Biochemist: The target is a polyketide cyclase from Janibacter, with this sequence: MDIVQVGQMQEAIVRDLAEQAPPGWTQVRVAATSIDGFMQFSALGYVPGEEPDVMWPDTATIVTSDLSEAMYEPGKGTWFSMECTVEPAGEYHFTFNYDQPASFGDREPAEESWINDLRRYPRDWDNIPDWHLVKQRYTEDEWLASVQRYKEWLDSDDEKPFQG

The starting nanobody, numbered sequentially along its chain, is: QVQLVETGGGLVQPGGSLRLSCTASGFTFDEYGMHWVRQAPGKGLEWLSGINWNGGETFYADSVKGRFTISRDNAKNTLYLQMNSLQPDDTAVYFCAKDLSGEVFMIYFYWGQGTQVTVSS

Co-folded model of the target and the binder:
């Protein structure tokens, strides 16, 4: 993980959110879940006395997807979901979830996408949460073999579907 | 506001064909990659196919490769999925989705309401 690049990505997200925020805003809140190329992203702008404004910050959304990839570390993996808050004075805060269940709401990815997410972003067996389908369907040895076959497939000349 | 509207679903016999359309509005269609996904009854979303901004690169899940063809008409802001050799396991609600980039990076930002495809004798 390049800590400088990650910091620059976080600042780019924050800048775009502040630029897109509604007049009179006191806070923007973002929640995102990213699994095997499926992404749910929500951004709300808060103005006192008004219903929260739904925001569509294209740059922040793109950079959030790139941030998940950039934060990948061998053995640790990457996060399943994140939250971000931003205030007009420039204060911001990010929280990253590596080990708690995450949700897409009404439209969840198939179970195989959850499993394949950990083939793409593998982590040490002890860092896979007990609630995860990988821990429920594989032994450690079976899982390590599955990840190794995936890596060999990626390196092969075989024609590949795009895998998210 | 991005809007995606899927059409062309229906009831078809096994071995039959359907062509789905997805009409896009609220964004510059020819700057973005696009995807097809589906959700069978009681299951989660399965990615099927992706196409880059100009149609020069296409990608398919193994489950549909050789049977399904993704295409786009940028002049009409429309994405297509030609589905051949349909089987009962293809029964699902089909959705198109916008990529956040001009490529196919598996970023599923927006979902339409979908179109039902039912394969049954």
């Amino acid at each position: 993980m390049d800590i400088v690049q990650v910091g620059q990505m976080q600042e780019a997200i924050v800048r775009d959110l502040a630029e897109q925020a509604p007049p009179g805003w006191t806070q923007v809140r973002v929640a995102a879940t990213s699994i095997d190329g499926f992404m749910q992203f929500s951004a709300l702008g808060y103005v006192p006395g008004e219903e929260p404004d739904v925001m569509w910050p294209d740059t922040a959304t793109i950079v959030t997807s790139d941030l998940s990839e950039a934060m990948y570390e061998p053995g640790k993996g990457t996060w399943f979901s994140m939250e971000c808050t931003v205030e007009p004075a420039g204060e911001y805060h990010f929280t990253f979830n590596y080990d708690q269940p995450a949700s897409f709401g009404d439209r969840e990815p198939a179970e195989e996408s959850w499993i394949n997410d950990l083939r793409r972003y593998p982590r040490d067996w002890d860092n896979i949460p007990d609630w995860h389908l990988v821990k429920q369907r594989y032994t450690e040895d079976e899982w390590l073999a599955s990840v190794q076959r995936y890596k060999e497939w990626l390196d092969s000349d075989d024609e590949k579907p795009f895998q998210g | 506001q991005v809007q995606l509207v899927e059409t062309g679903g229906g009831l078809v016999q096994p071995g039959g064909s359907l062509r789905l359309s997805c009409t896009a509005s609220g964004f510059t269609f020819d700057e973005y990659g696009m995807h097809w996904v589906r959700q069978a009854p009681g299951k989660g979303l399965e990615w099927l196919s992706g196409i880059n901004w100009n149609g020069g690169e296409t990608f398919y899940a193994d489950s549909v490769k050789g049977r399904f063809t993704i295409s786009r008409d940028n002049a009409k802001n429309t994405l297509y999925l030609q589905m051949n050799s349909l089987q009962p396991d293809d029964t699902a609600v089909y959705f198109c989705a916008k990529d956040l980039s001009g490529e196919v990076f598996m970023i599923y930002f927006y979902w339409g309401q979908g179109t039902q495809v039912t394969v049954s004798s």

Structural biologist: Every structure and outcome here comes from computer prediction, with no assay behind it.

Biochemist: What does F109L do in the binder's CDR3?

Structural biologist: The variant is predicted to bind more tightly and becomes the best design so far. Phe109 only grazes target Phe41, whereas Leu109 rests against target Phe38, Met39, Gln40 and Phe104 and forms a backbone hydrogen bond with Met39. The smaller side chain may let the two backbones approach. Binder Gln1 also gains contact with target Trp56.

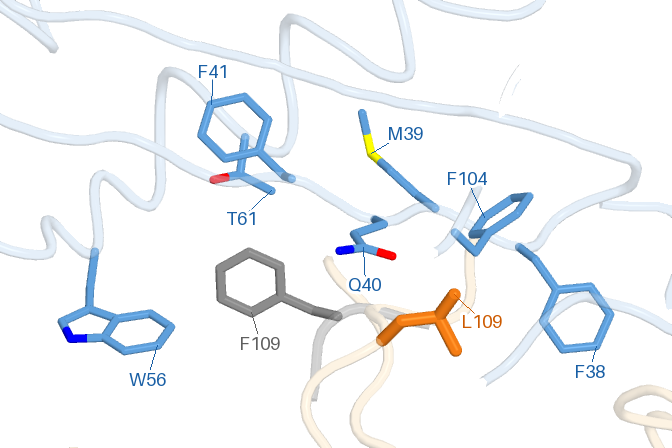
F109L, with the old side chain in gray, the new one in orange and target residues in blue, including Phe38, Met39, Gln40, Phe41 and Phe104. In every panel, a dashed line is a polar contact in that particular model; only those that persist from model to model count as bonds in the text.

Biochemist: With Leu109 kept, what about Y108F next door?

Structural biologist: It ranks far lower. Tyr108 lies against target Phe41 and Thr61, but with its hydroxyl removed, the binder cannot be placed reliably. That leaves no trustworthy new contacts to explain the drop.

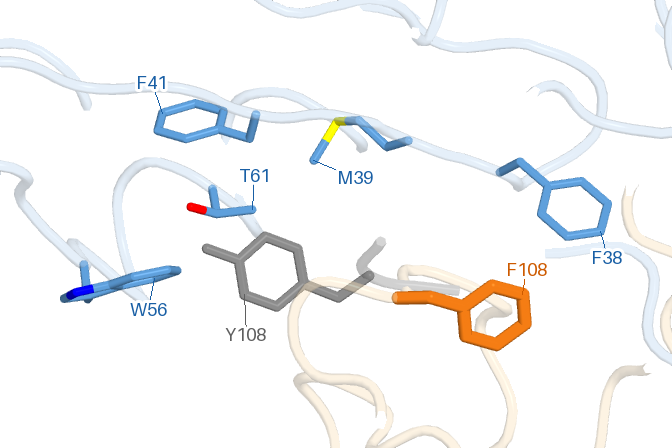
Y108F, shown with target Phe38, Met39, Phe41, Trp56 and Thr61.

Biochemist: And F105R, in the same loop?

Structural biologist: Computed binding goes up, and the change is kept. Phe105 touches target Ser65, while Arg105 forms a salt bridge with target Asp66 in the same helix and reaches target Gly164. A positive charge probably suits this acidic spot better than an aromatic ring does.

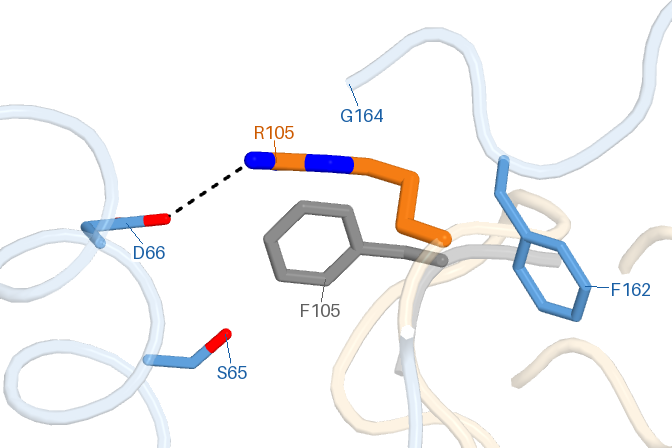
F105R, shown with target Ser65, Asp66, Phe162 and Gly164.

Biochemist: How does Y108A fare on top of those two changes?

Structural biologist: It ranks far higher, giving a new best design so far. Tyr108 contacts target Thr61, whereas Ala108 sits against target Met39. Its neighbours rearrange too: binder Met106 gains target Ser65, and binder Leu109 gains target Trp56 and Thr61 while giving up Phe38 and its backbone bond to Met39. Removing the ring may let the loop settle differently, something phenylalanine would not offer.

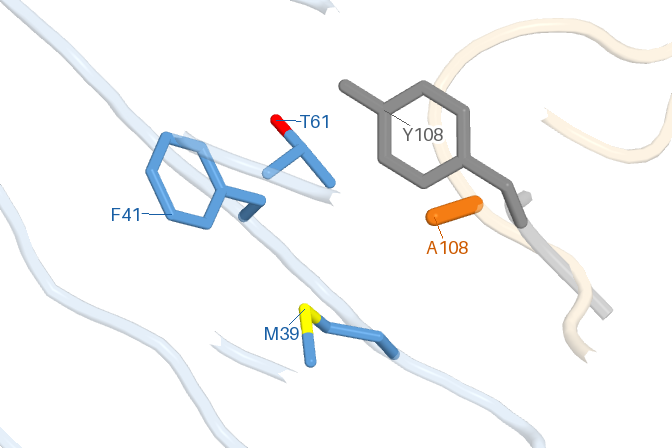
Y108A, shown with target Met39, Phe41 and Thr61.

Biochemist: What happens with Y110L, at the end of CDR3?

Structural biologist: The variant is predicted to bind far more weakly. Tyr110 lies against target Trp56 and Asp58 and hydrogen-bonds to Asp58, but leucine keeps only Trp56. Binder Ala108 also loses target Met39, and binder Leu109 swaps back to target Phe38 and the Met39 backbone. The tyrosine may help hold this whole stretch in place.

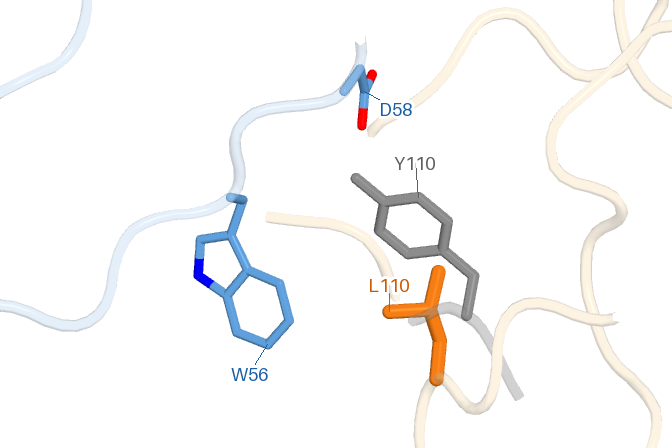
Y110L, shown with target Trp56 and Asp58.

Biochemist: Over in CDR1, what does H35M do?

Structural biologist: Computed binding goes down sharply. His35 touches target Phe162, while methionine finds no lasting partner. Binder Trp47 loses target Pro161, and binder Met106 loses target Met39 and Ser65. New contacts, including binder Phe59 with target Phe162 and binder Asp62 with target Pro161, apparently do not compensate.

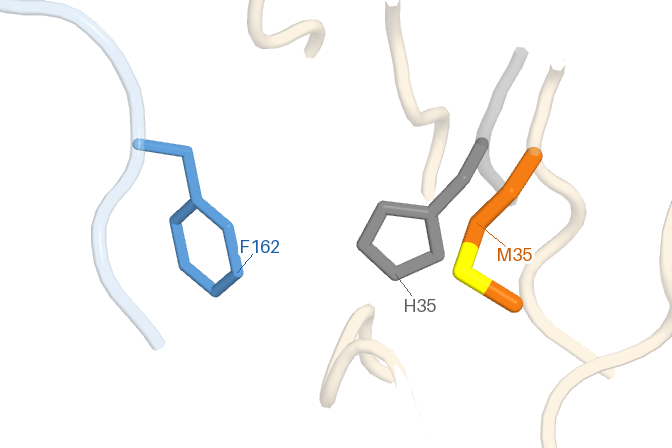
H35M, shown with target Phe162.

Biochemist: What about I107V in CDR3?

Structural biologist: It ranks about the same, so Ile107 stays. Both residues form backbone hydrogen bonds with target Gly37 and Met39 and touch target Phe38. The shorter valine misses target Phe162, which suggests that this particular contact adds little.

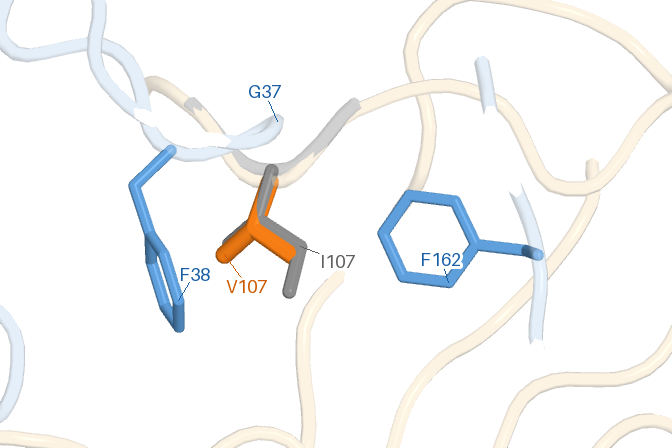
I107V, shown with target Gly37, Phe38 and Phe162.

Biochemist: How does R105G compare with the best design so far?

Structural biologist: It ranks far lower. Glycine cannot make the salt bridge from Arg105 to target Asp66, and it may also loosen the loop. Both explanations are tentative, because the prediction gives no dependable arrangement for this complex.

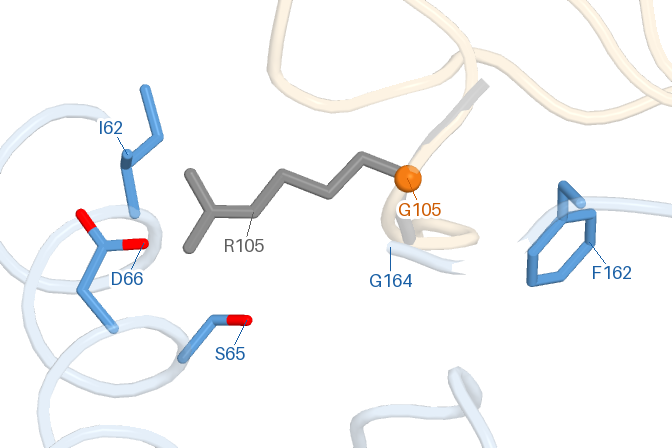
R105G, shown with target Ile62, Ser65, Asp66, Phe162 and Gly164.

Biochemist: And T58N, in the binder's CDR2?

Structural biologist: Computed binding is essentially unchanged, and the threonine is retained. Either side chain just brushes target Glu159, so this swap between small polar residues seems too peripheral to matter.

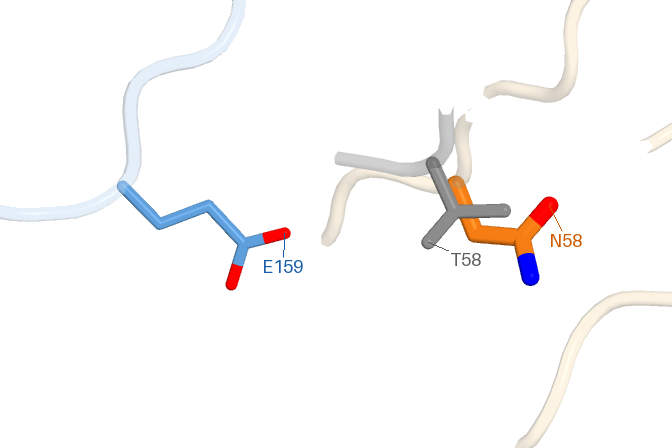
T58N, shown with target Glu159.

Biochemist: What does S101V do in CDR3?

Structural biologist: The variant is predicted to bind much more weakly. Ser101 has no persistent target contact, and valine only skims target Ile62. The losses lie elsewhere: binder His35 leaves target Phe162, binder Met106 leaves target Ser65, and binder Ile107 loses its backbone bond to target Met39. Serine may support a loop shape that the branched, nonpolar valine disturbs.

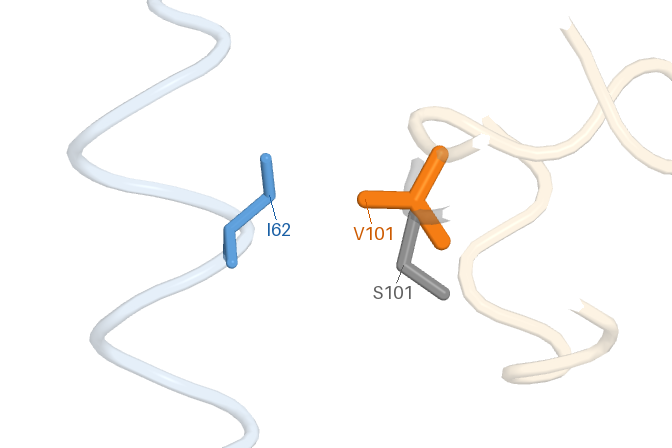
S101V, shown with target Ile62.

Biochemist: How does H35L turn out in CDR1?

Structural biologist: It ranks far lower. Leucine touches target Phe162 as histidine does, but the binder shifts on the target. Binder Phe59, Tyr60 and Met106 now engage Phe162, Tyr60 through a backbone hydrogen bond. As with methionine, binder Trp47 loses target Pro161, and Met106 loses target Met39 and Ser65. The flat, polar histidine ring may position these neighbours in a way neither nonpolar replacement can.

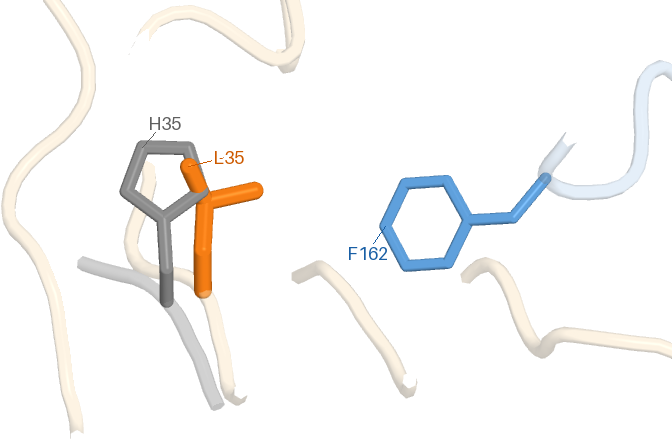
H35L, shown with target Phe162.

Biochemist: What about Y110F in CDR3?

Structural biologist: Computed binding falls steeply. Phenylalanine lacks the hydroxyl for hydrogen bonding to target Asp58, and it keeps no stable contact with the target, even Trp56. Binder Ala108 again loses target Met39. Together with the leucine variant, this suggests that nonpolar bulk is not enough here and the hydroxyl matters.

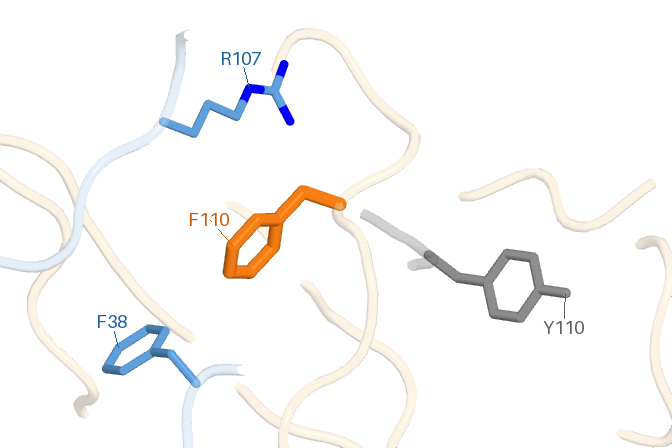
Y110F, with the earlier binder superimposed on the new pose and target Phe38 and Arg107 drawn.

Biochemist: And L109I beside it?

Structural biologist: That variant ranks lower. Leu109 touches target Trp56 and Thr61, whereas isoleucine keeps only Trp56, and binder Ala108 loses target Met39. The two side chains are the same size, so branching closer to the backbone probably fits less well.

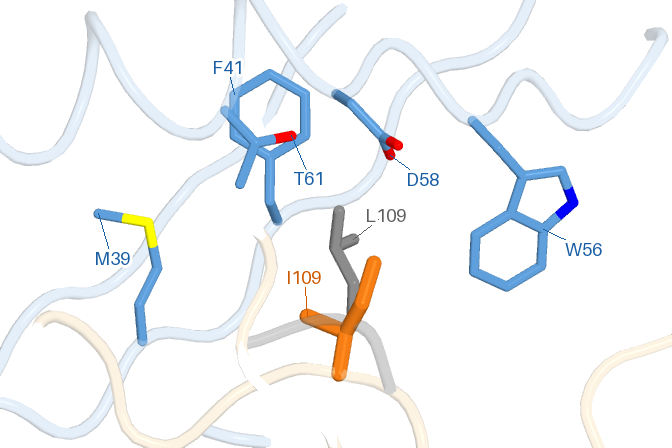
L109I, shown with target Met39, Phe41, Trp56, Asp58 and Thr61.

Biochemist: What does reversing a CDR3 charge with R105E do?

Structural biologist: It is predicted to bind more weakly. The salt bridge to target Asp66 disappears, and glutamate makes only glancing contact with target Phe162, Gln163 and Gly164. Like charges may keep it away from Asp66. The drop is smaller than with glycine, though, so charge is unlikely to be the whole story.

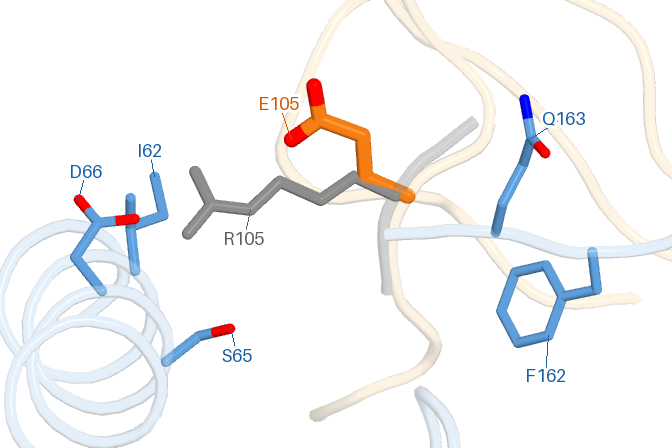
R105E, shown with target Ile62, Ser65, Asp66, Phe162 and Gln163.

Biochemist: How does L100Y fare, near the start of CDR3?

Structural biologist: Computed binding goes down by a wide margin. Leu100 nestles against Thr61 and Ile62 on a target helix. Tyrosine keeps Thr61 but trades Ile62 for target Met39. Binder Ala108 loses Met39, and binder Leu109 moves onto it from target Trp56 and Thr61. The larger ring seems to crowd its neighbours out of position.

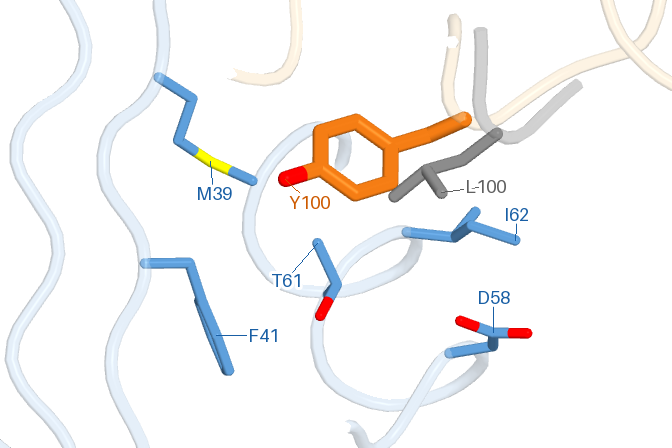
L100Y, shown with target Met39, Phe41, Asp58, Thr61 and Ile62.

Biochemist: Which design is best overall?

Structural biologist: The one carrying F109L, F105R and Y108A. It ranks far higher than the start, and its interface is predicted with confidence. Its sequence is: QVQLVETGGGLVQPGGSLRLSCTASGFTFDEYGMHWVRQAPGKGLEWLSGINWNGGETFYADSVKGRFTISRDNAKNTLYLQMNSLQPDDTAVYFCAKDLSGEVRMIALYWGQGTQVTVSS

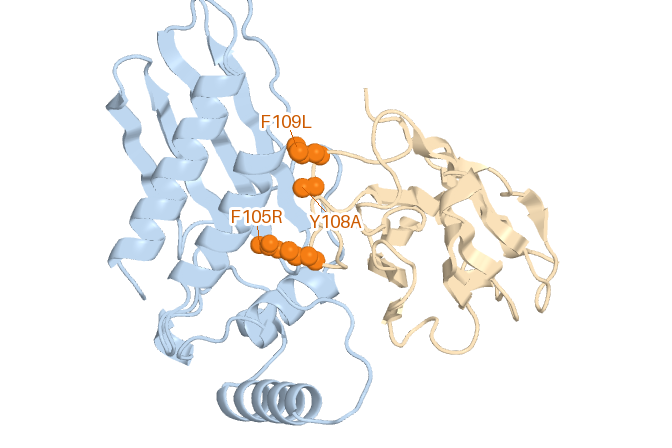
The whole final complex, with the target in pale blue, the binder in pale orange and the side chains that differ from the start as orange spheres.

Biochemist: So what does this target want from a binder?

Structural biologist: The predictions favor a CDR3 that pairs its backbone with target Gly37 and Met39 through position 107, where isoleucine and valine serve about equally. Around that, they favor leucine at 100 against target Thr61 and Ile62, arginine at 105 for target Asp66, a small alanine at 108 against Met39, leucine at 109 against target Trp56 and Thr61, and tyrosine at 110 to hydrogen-bond with target Asp58.

The binder's framework also contributes to the modelled interface, although no variant tests it. Its Val37, Leu45, Trp47 and Trp111 gather around target Phe38, while its Leu45 and Gly112 make backbone hydrogen bonds to the target loop from Arg107 to Ala110. Binder His35, Trp47, Val104 and Ile107 meet target Phe162.

In the binder, the predictions argue against aromatic rings at 100 and 108, glycine or glutamate at 105, isoleucine at 109, and leucine or phenylalanine at 110. They also favor keeping His35 and Ser101 over the nonpolar replacements tried, since both appear to support the contacts their neighbours make.